The target is a bacterial holo-[acyl-carrier-protein] synthase, with this sequence: MIHGIGTDIVQIERVQRSLDRHGARFAARILAASERDGFAASRDPARFLAKRFAAKEAFGKALGTGVAIPATLHAVAVDHDERGKPLYCYGTALAGFLAERGLSAHLSLTDEVDYVVAFALIEKR

The starting binder is a nanobody of 115 residues: QLQLVESGGGLVQAGGSMRLSCAASRNVDLYSMGWHRQAPGKQRELVAKIFYSFTYYADSVKGRFTISRDNTKNTVYLQMNSLKVEDTAVYYCAADSYRSNIQYWGQGTQVTVSS

A model of the two together, with the target as the first chain:
């Protein structure tokens, strides 16, 4: 059963301008702890951030809470499987919240030169 | 056009320390700066990277190497402690322009760790 869907589109240049203006503070507001090494190693940090931000916004929309407790920017993370497929990971509190409700989330990400689109689907049971 | 010049390499005994410097020809505040190394017969590998306050280290150097930058001097440093023979390589400074997808490289500096 579908609990909810969410989508988000992020302009990479807007993220770039925010990163240029605010630096580390901007990146730190978006990145979960597990995402920090990948960001530092990234050759395209604005796109990296745009992908994370879009994925987390889409998740909040699919959950129905928006990006708010329990689904904060730091509680939701993006990882990849061995084939490079993006997937959601969670801090302990959010993982528990989802498990109690029988919720599982799916992520699809795509990007072009100027934009990132994220799609989240949350199913129950 | 960005130029990068490494210095500080040389011969050092295992267990010793060494600090590499990379001077940039202009401001690099908005660049992701890093150190790569290439041992004889091996592919060049990323050792450490810094962008703003965010750092990355290869597993083989974590806890032993520290990357830092001084933006007032347009310089990036690699502090290498507890050096091992397997750290022997040519070390290259790199700068990534994340807006242009262009990577700039220094000429490299030899680090040789003797047992």
């Amino acid at each position: 059963m579908i609990h909810g869907i969410g989508t988000d589109i992020v302009q990479i240049e807007r993220v770039q301008r925010s990163l240029d203006r605010h630096g580390a503070r901007f990146a730190a507001r978006i990145l979960a702890a597990s995402e920090r090494d990948g960001f530092a190693a990234s050759r395209d940090p604005a796109r990296f951030l745009a992908k994370r931000f879009a994925a987390k916004e889409a998740f909040g929309k699919a959950l129905g809470t928006g990006v708010a407790i329990p689904a904060t920017l730091h509680a939701v993370a993006v990882d990849h499987d061995e084939r490079g497929k993006p997937l959601y990971c969670y801090g302990t509190a959010l993982a528990g919240f989802l498990a109690e409700r029988g919720l599982s989330a799916h992520l699809s990400l795509t990007d072009e030169v100027d934009y990132v689109v994220a799609f989240a689907l949350i199913e129950k049971r | 056009q960005l130029q990068l010049v490494e210095s500080g390499g040389g011969l050092v005994q295992a267990g010793g320390s060494m600090r590499l410097s990379c001077a940039a020809s202009r401001n690099v505040d908005l660049y992701s700066m890093g150190w790569h190394r290439q041992a004889p017969g091996k592919q060049r590998e990323l050792v450490a990277k810094i962008f703003y306050s965010f750092t990355y280290y290869a597993d083989s150097v974590k806890g032993r190497f520290t990357i830092s930058r001084d933006n007032t001097k347009n310089t990036v440093y690699l502090q290498m402690n507890s050096l091992k023979v397997e750290d022997t390589a040519v070390y290259y400074c790199a700068a990534d322009s994340y807006r242009s997808n262009i990577q700039y490289w220094g000429q490299g500096t030899q680090v040789t760790v003797s047992s």

The site is a mostly helical surface between target residues E13 and P45. It has a polar stretch (E13, Q16, D20), a largely nonpolar patch (L19, A24, A27, A28, L31, F39, A40, A41) and a loop from S42 to D44. The nanobody approaches mainly with its CDR2 and CDR3 loops. Residues are numbered sequentially along each chain, not by an antibody scheme.

All structures and binding effects described here are computed predictions, and none is a measurement. Each trial is made from and compared with the parent sequence, meaning the best design up to that point.

Q: Would K49W with Y98R be likely to compromise the binder's hold on the target?

A: Yes, the predicted hold is far weaker. In the parent sequence, K49 in CDR2 lies against target A41 and hydrogen-bonds to its backbone, while Y98 in CDR3 hydrogen-bonds to target Q16 and D20 and touches P45. The variant cannot be placed reliably on the target. A bulky tryptophan may fit poorly where the slender lysine sits, but either substitution could be responsible.

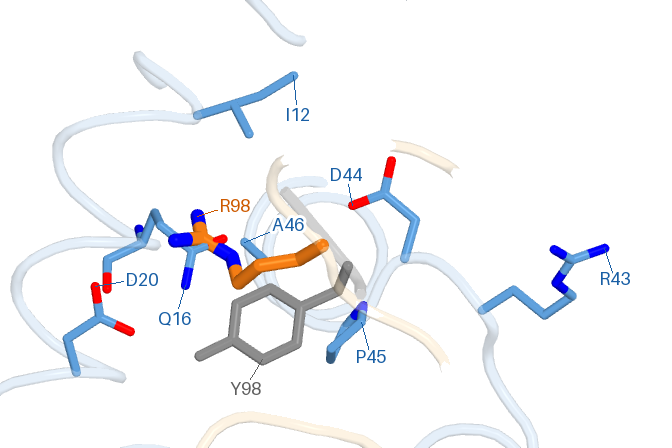
Y98R laid onto the parent's pose near target Q16, D20 and P45, with the old side chain gray, the new one orange and target residues blue. These views use one predicted model apiece and draw its polar contacts as dashes; only those that persist from model to model count as bonds in the text.

Q: Is it fair to say that the F51Y variant outperforms the parent sequence?

A: Yes, it is predicted to bind better, and F51Y is carried forward. This CDR2 ring stays against target F39 and P45 but leaves L19. Elsewhere, binder K49 and Y98 gain hydrogen bonds to the backbone of target S42, and Y98 settles against R43, giving up its packing on Q16 and its bond to D20. Binder D96 loses a salt bridge to target R43. The added hydroxyl shows no hydrogen bond to the target, so the benefit may come from this rearrangement.

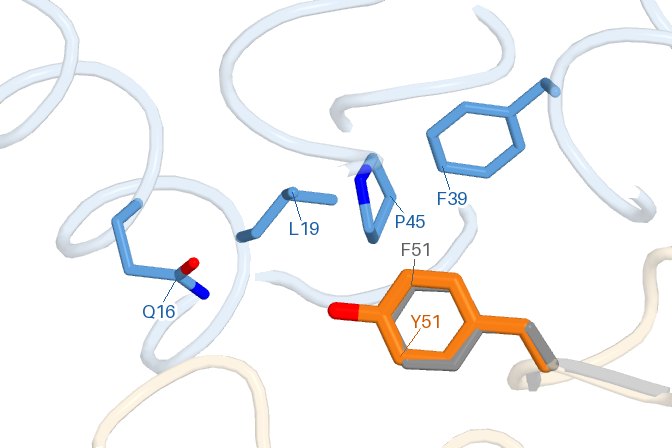
F51Y beside target Q16, L19, F39 and P45.

Q: If we introduce R99S, should we expect the binder to improve?

A: No, expect a decline. R99 in CDR3 forms salt bridges with target E13 and D20 and rests on Q16, whereas serine keeps no lasting contact. A short, neutral side chain presumably lacks both the reach and the charge to engage the two carboxylates.

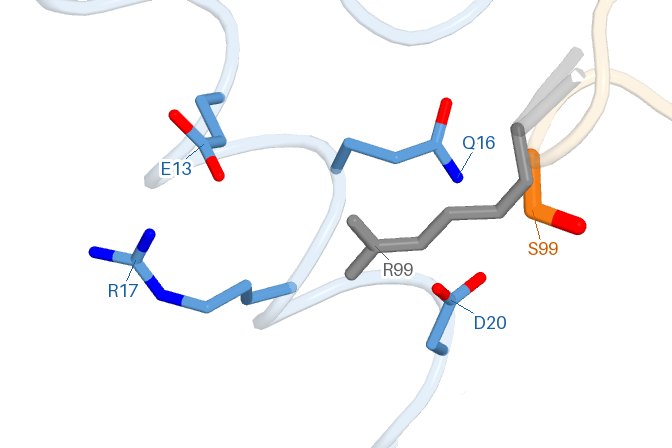
R99S with target E13, Q16, R17 and D20.

Q: Does combining S53R and Y56L weaken or strengthen binding?

A: It greatly weakens predicted binding. Both positions are in CDR2, where S53 only grazes target A24 and Y56 covers target A40 and A41. No dependable bound structure emerges for the variant. Arginine may crowd its surroundings, and leucine may cover the alanines less well than a flat ring, but this trial cannot separate the effects.

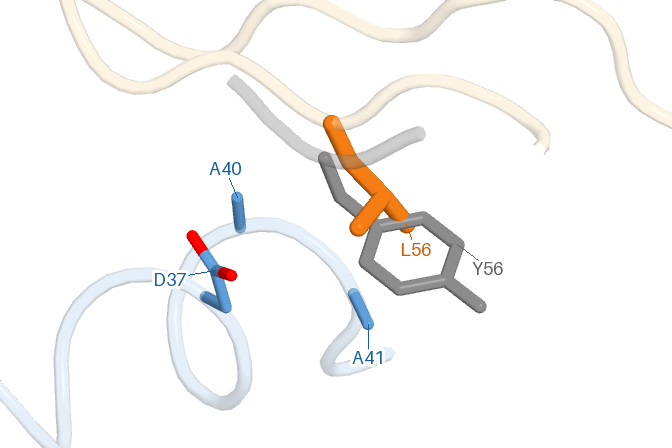
Y56L next to target D37, A40 and A41.

Q: What is Y98S with R99S likely to do to binding?

A: The pair is predicted to diminish it. At binder position 98, a hydrogen bond to target Q16 replaces the tyrosine's bond to the S42 backbone and its packing on R43 and P45. S99 merely brushes Q16, with neither of the arginine's salt bridges, and binder L30 gains contact with target D20. Since R99S is unfavorable alone, the missing salt bridges may be enough to explain the decline.

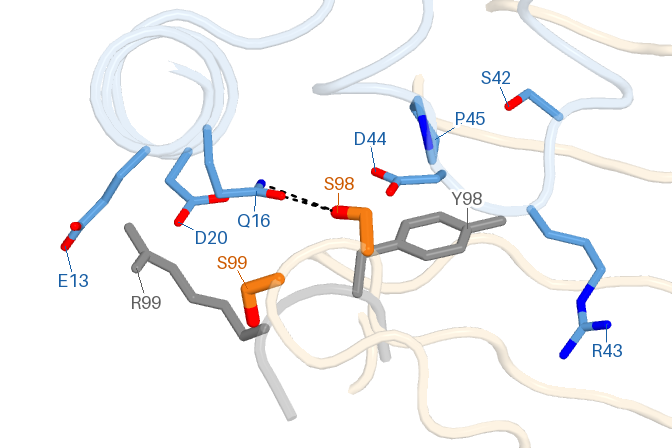
Y98S and R99S among target E13, Q16, D20 and S42 to P45.

Q: Would F54V be likely to loosen the binder's hold?

A: Yes, the modelled hold loosens severely. F54 in CDR2 nestles among target A24, A27, A28, L31, R36, F39 and A40, a mostly hydrophobic pocket well suited to a phenyl ring. With valine, the binder's placement becomes uncertain. The short, branched side chain probably leaves much of the pocket empty, suggesting that size matters here as well as hydrophobicity.

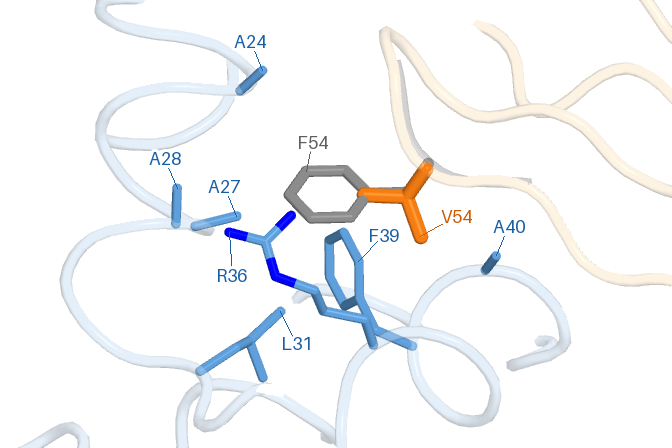
F54V laid onto the parent's pose amid target A24, A27, A28, L31, R36, F39 and A40.

Q: Does the Y52L variant outperform the parent sequence?

A: No, predicted performance is on par, and the parent sequence stays as it is. Leucine at this CDR2 position still lies against target G23 and A24, but loses the tyrosine's packing and backbone hydrogen bond with target L19. Binder R99 also slips off target Q16. Covering the small glycine and alanine appears to be the main job here, and leucine can do it.

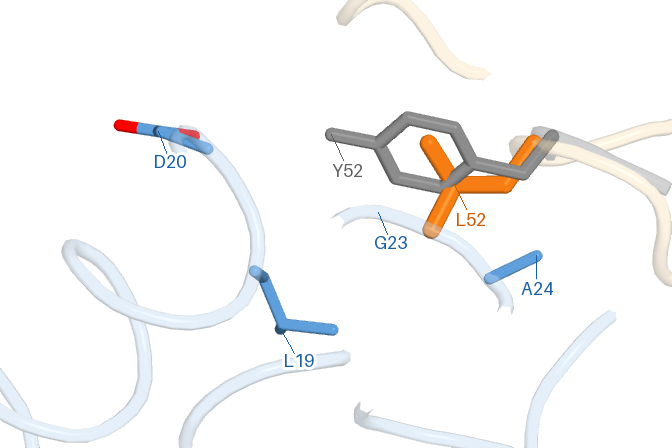
Y52L alongside target L19, D20, G23 and A24.

Q: If we introduce Y98V, should we expect better binding?

A: Yes, improvement is expected, and Y98V joins F51Y in the parent sequence. Valine keeps the contact with target P45 while dropping the packing on R43 and the hydrogen bond to the S42 backbone. A compact nonpolar group is a reasonable partner for a proline ring, though the contacts alone do not explain why it does better than tyrosine.

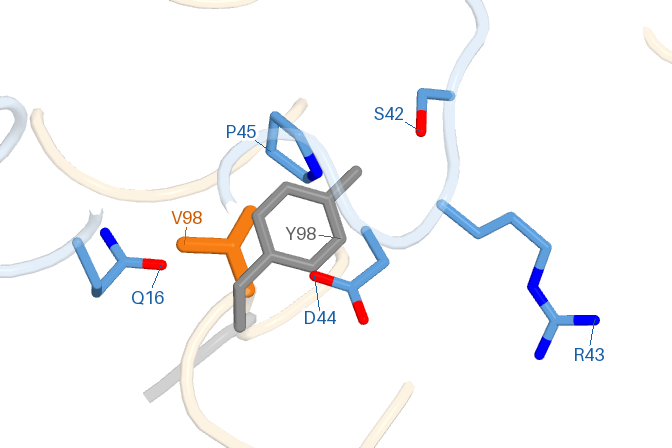
Y98V near target Q16 and S42 to P45.

Q: Does R99A weaken or strengthen binding to the target?

A: It weakens predicted binding sharply. Alanine cannot reproduce the arginine's salt bridges to target E13 and D20, has little to lay against Q16, and leaves the binder without a trustworthy pose. The loss is larger than with R99S, but the parent sequence has also changed, so the two replacements are not directly comparable.

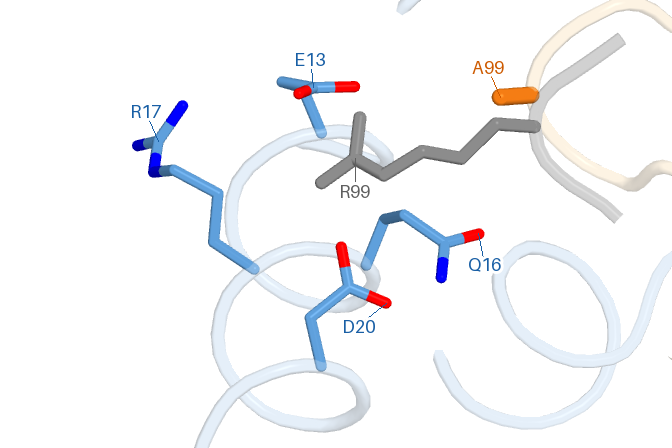
R99A facing target E13, Q16, R17 and D20.

Q: What are Y52L and S97D together likely to do to binding?

A: They are predicted to enhance it, and both are carried forward. L52 again keeps the packing on target G23 and A24 without the hydrogen bond to the L19 backbone. Position 97 in CDR3 has no stable target contact as either serine or aspartate, so the contacts leave the gain unexplained. The neutral result for Y52L alone hints at a role for S97D, but that trial uses an earlier parent sequence, and the credit stays with the pair.

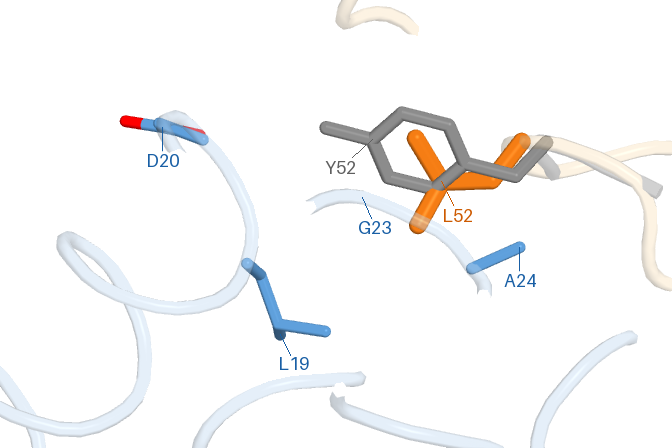
Y52L with target L19, D20, G23 and A24.

Q: Would L52S plus R99N be likely to compromise the hold on the target?

A: Yes, a large loss is predicted, with no convincing bound arrangement. Serine offers less nonpolar surface than leucine to target G23 and A24, and neutral asparagine cannot form salt bridges with target E13 and D20. The earlier results at binder position 99 make R99N a plausible cause, although L52S may contribute.

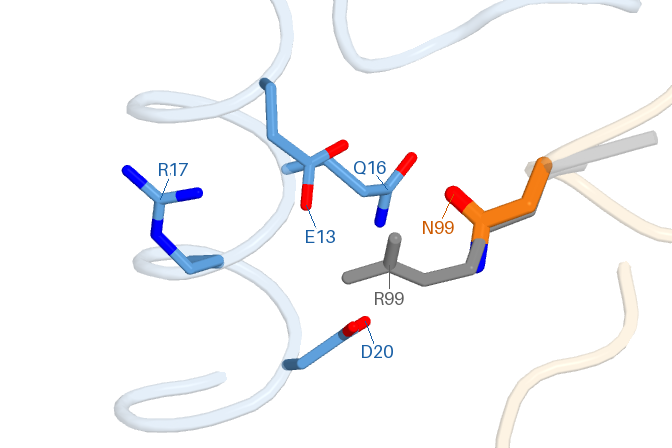
R99N laid onto the parent's pose by target E13, Q16, R17 and D20.

Q: Is it fair to say that Y56D binds better than the parent sequence?

A: No, it is predicted to bind far worse, and its position on the target is unresolved. The binder's tyrosine lies across target D37, A40 and A41. Aspartate removes that broad ring and would bring a negative charge close to D37, so lost packing and repulsion are both likely factors.

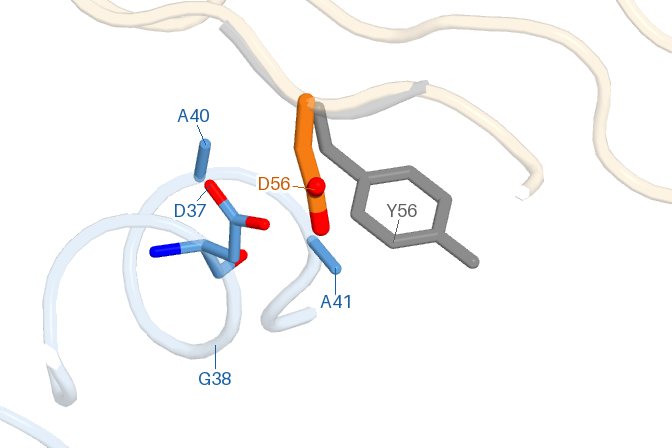
Y56D laid onto the parent's pose near target D37, G38, A40 and A41.

Q: If we introduce L30K and Y51L, should we expect the binder to improve?

A: No, expect weaker binding. L30 in CDR1 rests against target D20, whereas lysine hardly meets it despite their opposite charges. L51 still touches target F39 and P45, as the tyrosine does. An aromatic side chain may fit those two rings better, but the decline could come from either position.

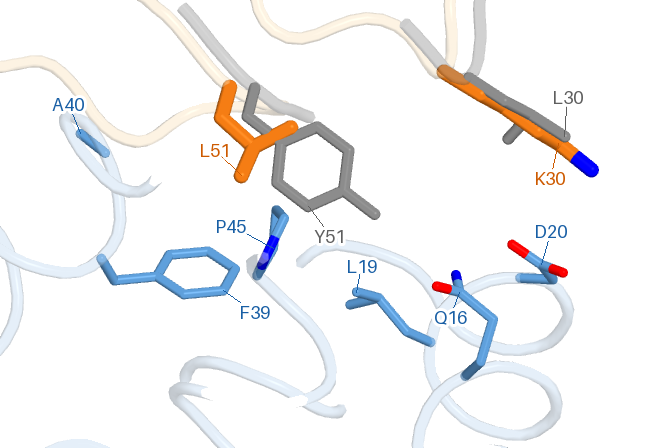
Y51L and L30K with target Q16, L19, D20, F39, A40 and P45.

Q: Does L30I with Y56L weaken or strengthen binding?

A: It weakens computed binding by a wide margin, and the binder shifts on the target. I30 loses the contact with target D20. L56 ends up against target D79, L87 and C89, instead of the tyrosine's partners D37, A40 and A41. Binder K49 parts from target A41, and framework residue K62 loses its salt bridge to target D37. Both variants containing Y56L fare very poorly, which casts suspicion on it without isolating it.

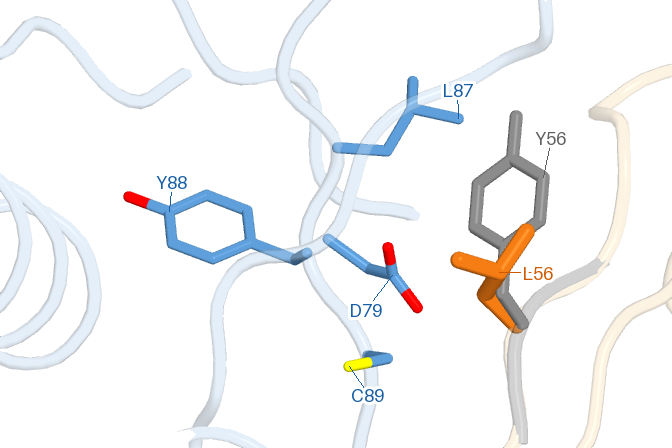
Y56L by target D79, L87, Y88 and C89, with the parent binder laid onto the new pose.

Q: What is N101Y likely to do to binding?

A: Little or nothing, according to the prediction, and it is not kept. N101 in CDR3 only skims target R43, while tyrosine both leans on and hydrogen-bonds to target D44. The new contact may simply offset the cost of shedding water and immobilizing a larger side chain.

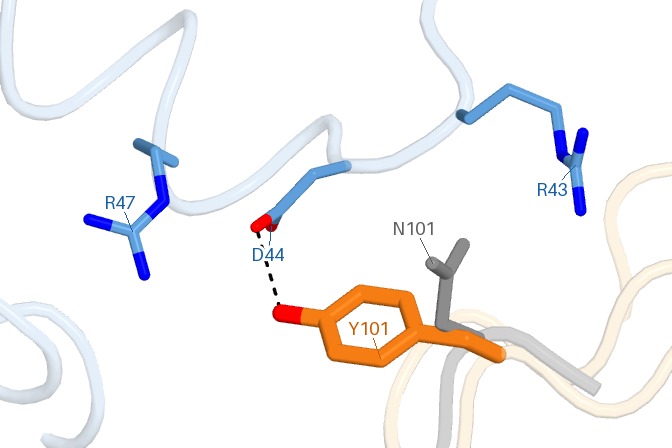
N101Y beside target R43, D44 and R47.

Q: Would S53K be likely to loosen the binder's grip?

A: Yes, the predicted grip is weaker. Lysine presses against target A24, which the serine scarcely reaches, so lost contact is not the explanation. A long, charged side chain may be costly beside this nonpolar patch. That reading also fits the poor result for the pair containing S53R.

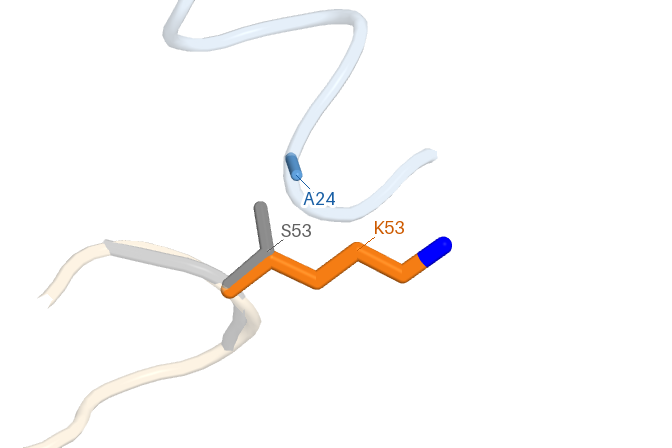
S53K next to target A24.

Q: Does the V98S variant outperform the parent sequence?

A: No, it is predicted to underperform. Serine trades the valine's packing on target P45 for a hydrogen bond to Q16, and neighboring binder residue R99 loses its salt bridge to target E13. Valine may therefore serve both to cover the proline and to keep the arginine in position.

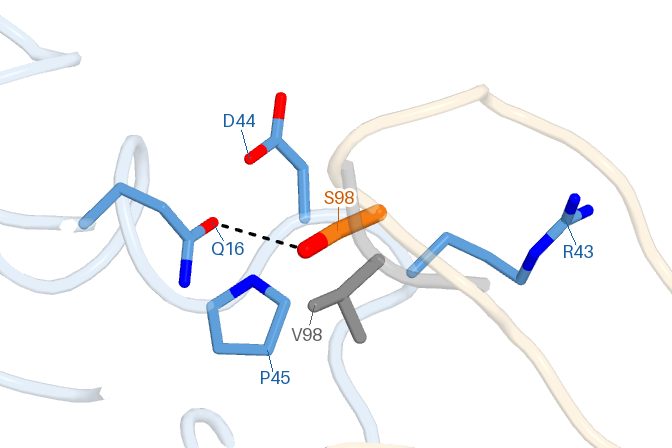
V98S among target Q16, R43, D44 and P45.

Q: If we introduce R99Y, should we expect tighter binding?

A: No, expect a steep decline, with no reliable placement on the target. Tyrosine is large and can donate a hydrogen bond, but it has no positive charge to pair with target E13 and D20. Together with the smaller replacements, this suggests that bulk and polarity cannot stand in for the arginine's salt bridges.

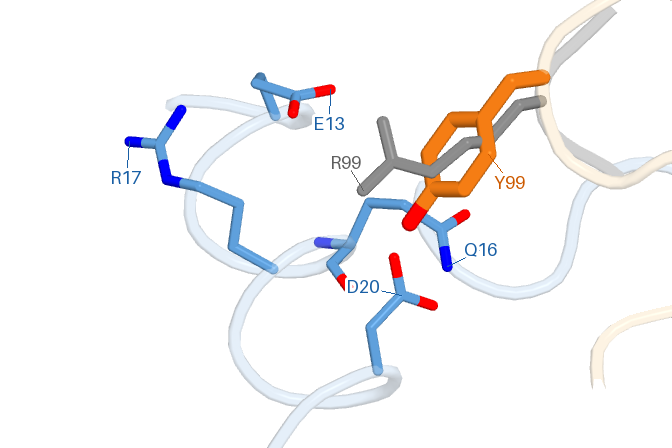
R99Y laid onto the parent's pose near target E13, Q16, R17 and D20.

The best design overall carries F51Y, Y52L, S97D and Y98V, and is predicted to bind far better than the starting nanobody, with a confidently modelled interface. Its sequence is: QLQLVESGGGLVQAGGSMRLSCAASRNVDLYSMGWHRQAPGKQRELVAKIYLSFTYYADSVKGRFTISRDNTKNTVYLQMNSLKVEDTAVYYCAADDVRSNIQYWGQGTQVTVSS

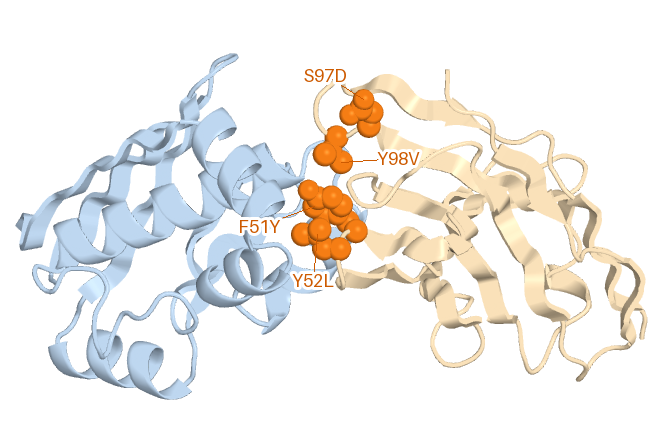
The final complex, with the target pale blue, the binder pale orange and the side chains that differ from the start as orange spheres.

Against this target, the predictions favor aromatic packing from CDR2 combined with a positive charge from CDR3. The clearest preferences are for binder F54 in the pocket around target A27, L31 and F39, binder Y56 across target D37, A40 and A41, and binder R99 bridging target E13 and D20. Binder L30, K49 and K62 add contacts with target D20, A41 and D37 respectively, though none is tested alone.

Around that core, the predictions prefer tyrosine at binder position 51, against target F39 and P45, and a compact nonpolar valine at 98, also against P45. Leucine suffices at binder position 52 and is favorable together with aspartate at 97, while serine does better than lysine at 53. They argue against shrinking the binder's F54, placing an acid at 56, using serine at 98 or removing the charge at 99. An extra hydrogen bond to the target is not, by itself, a reason to expect better binding.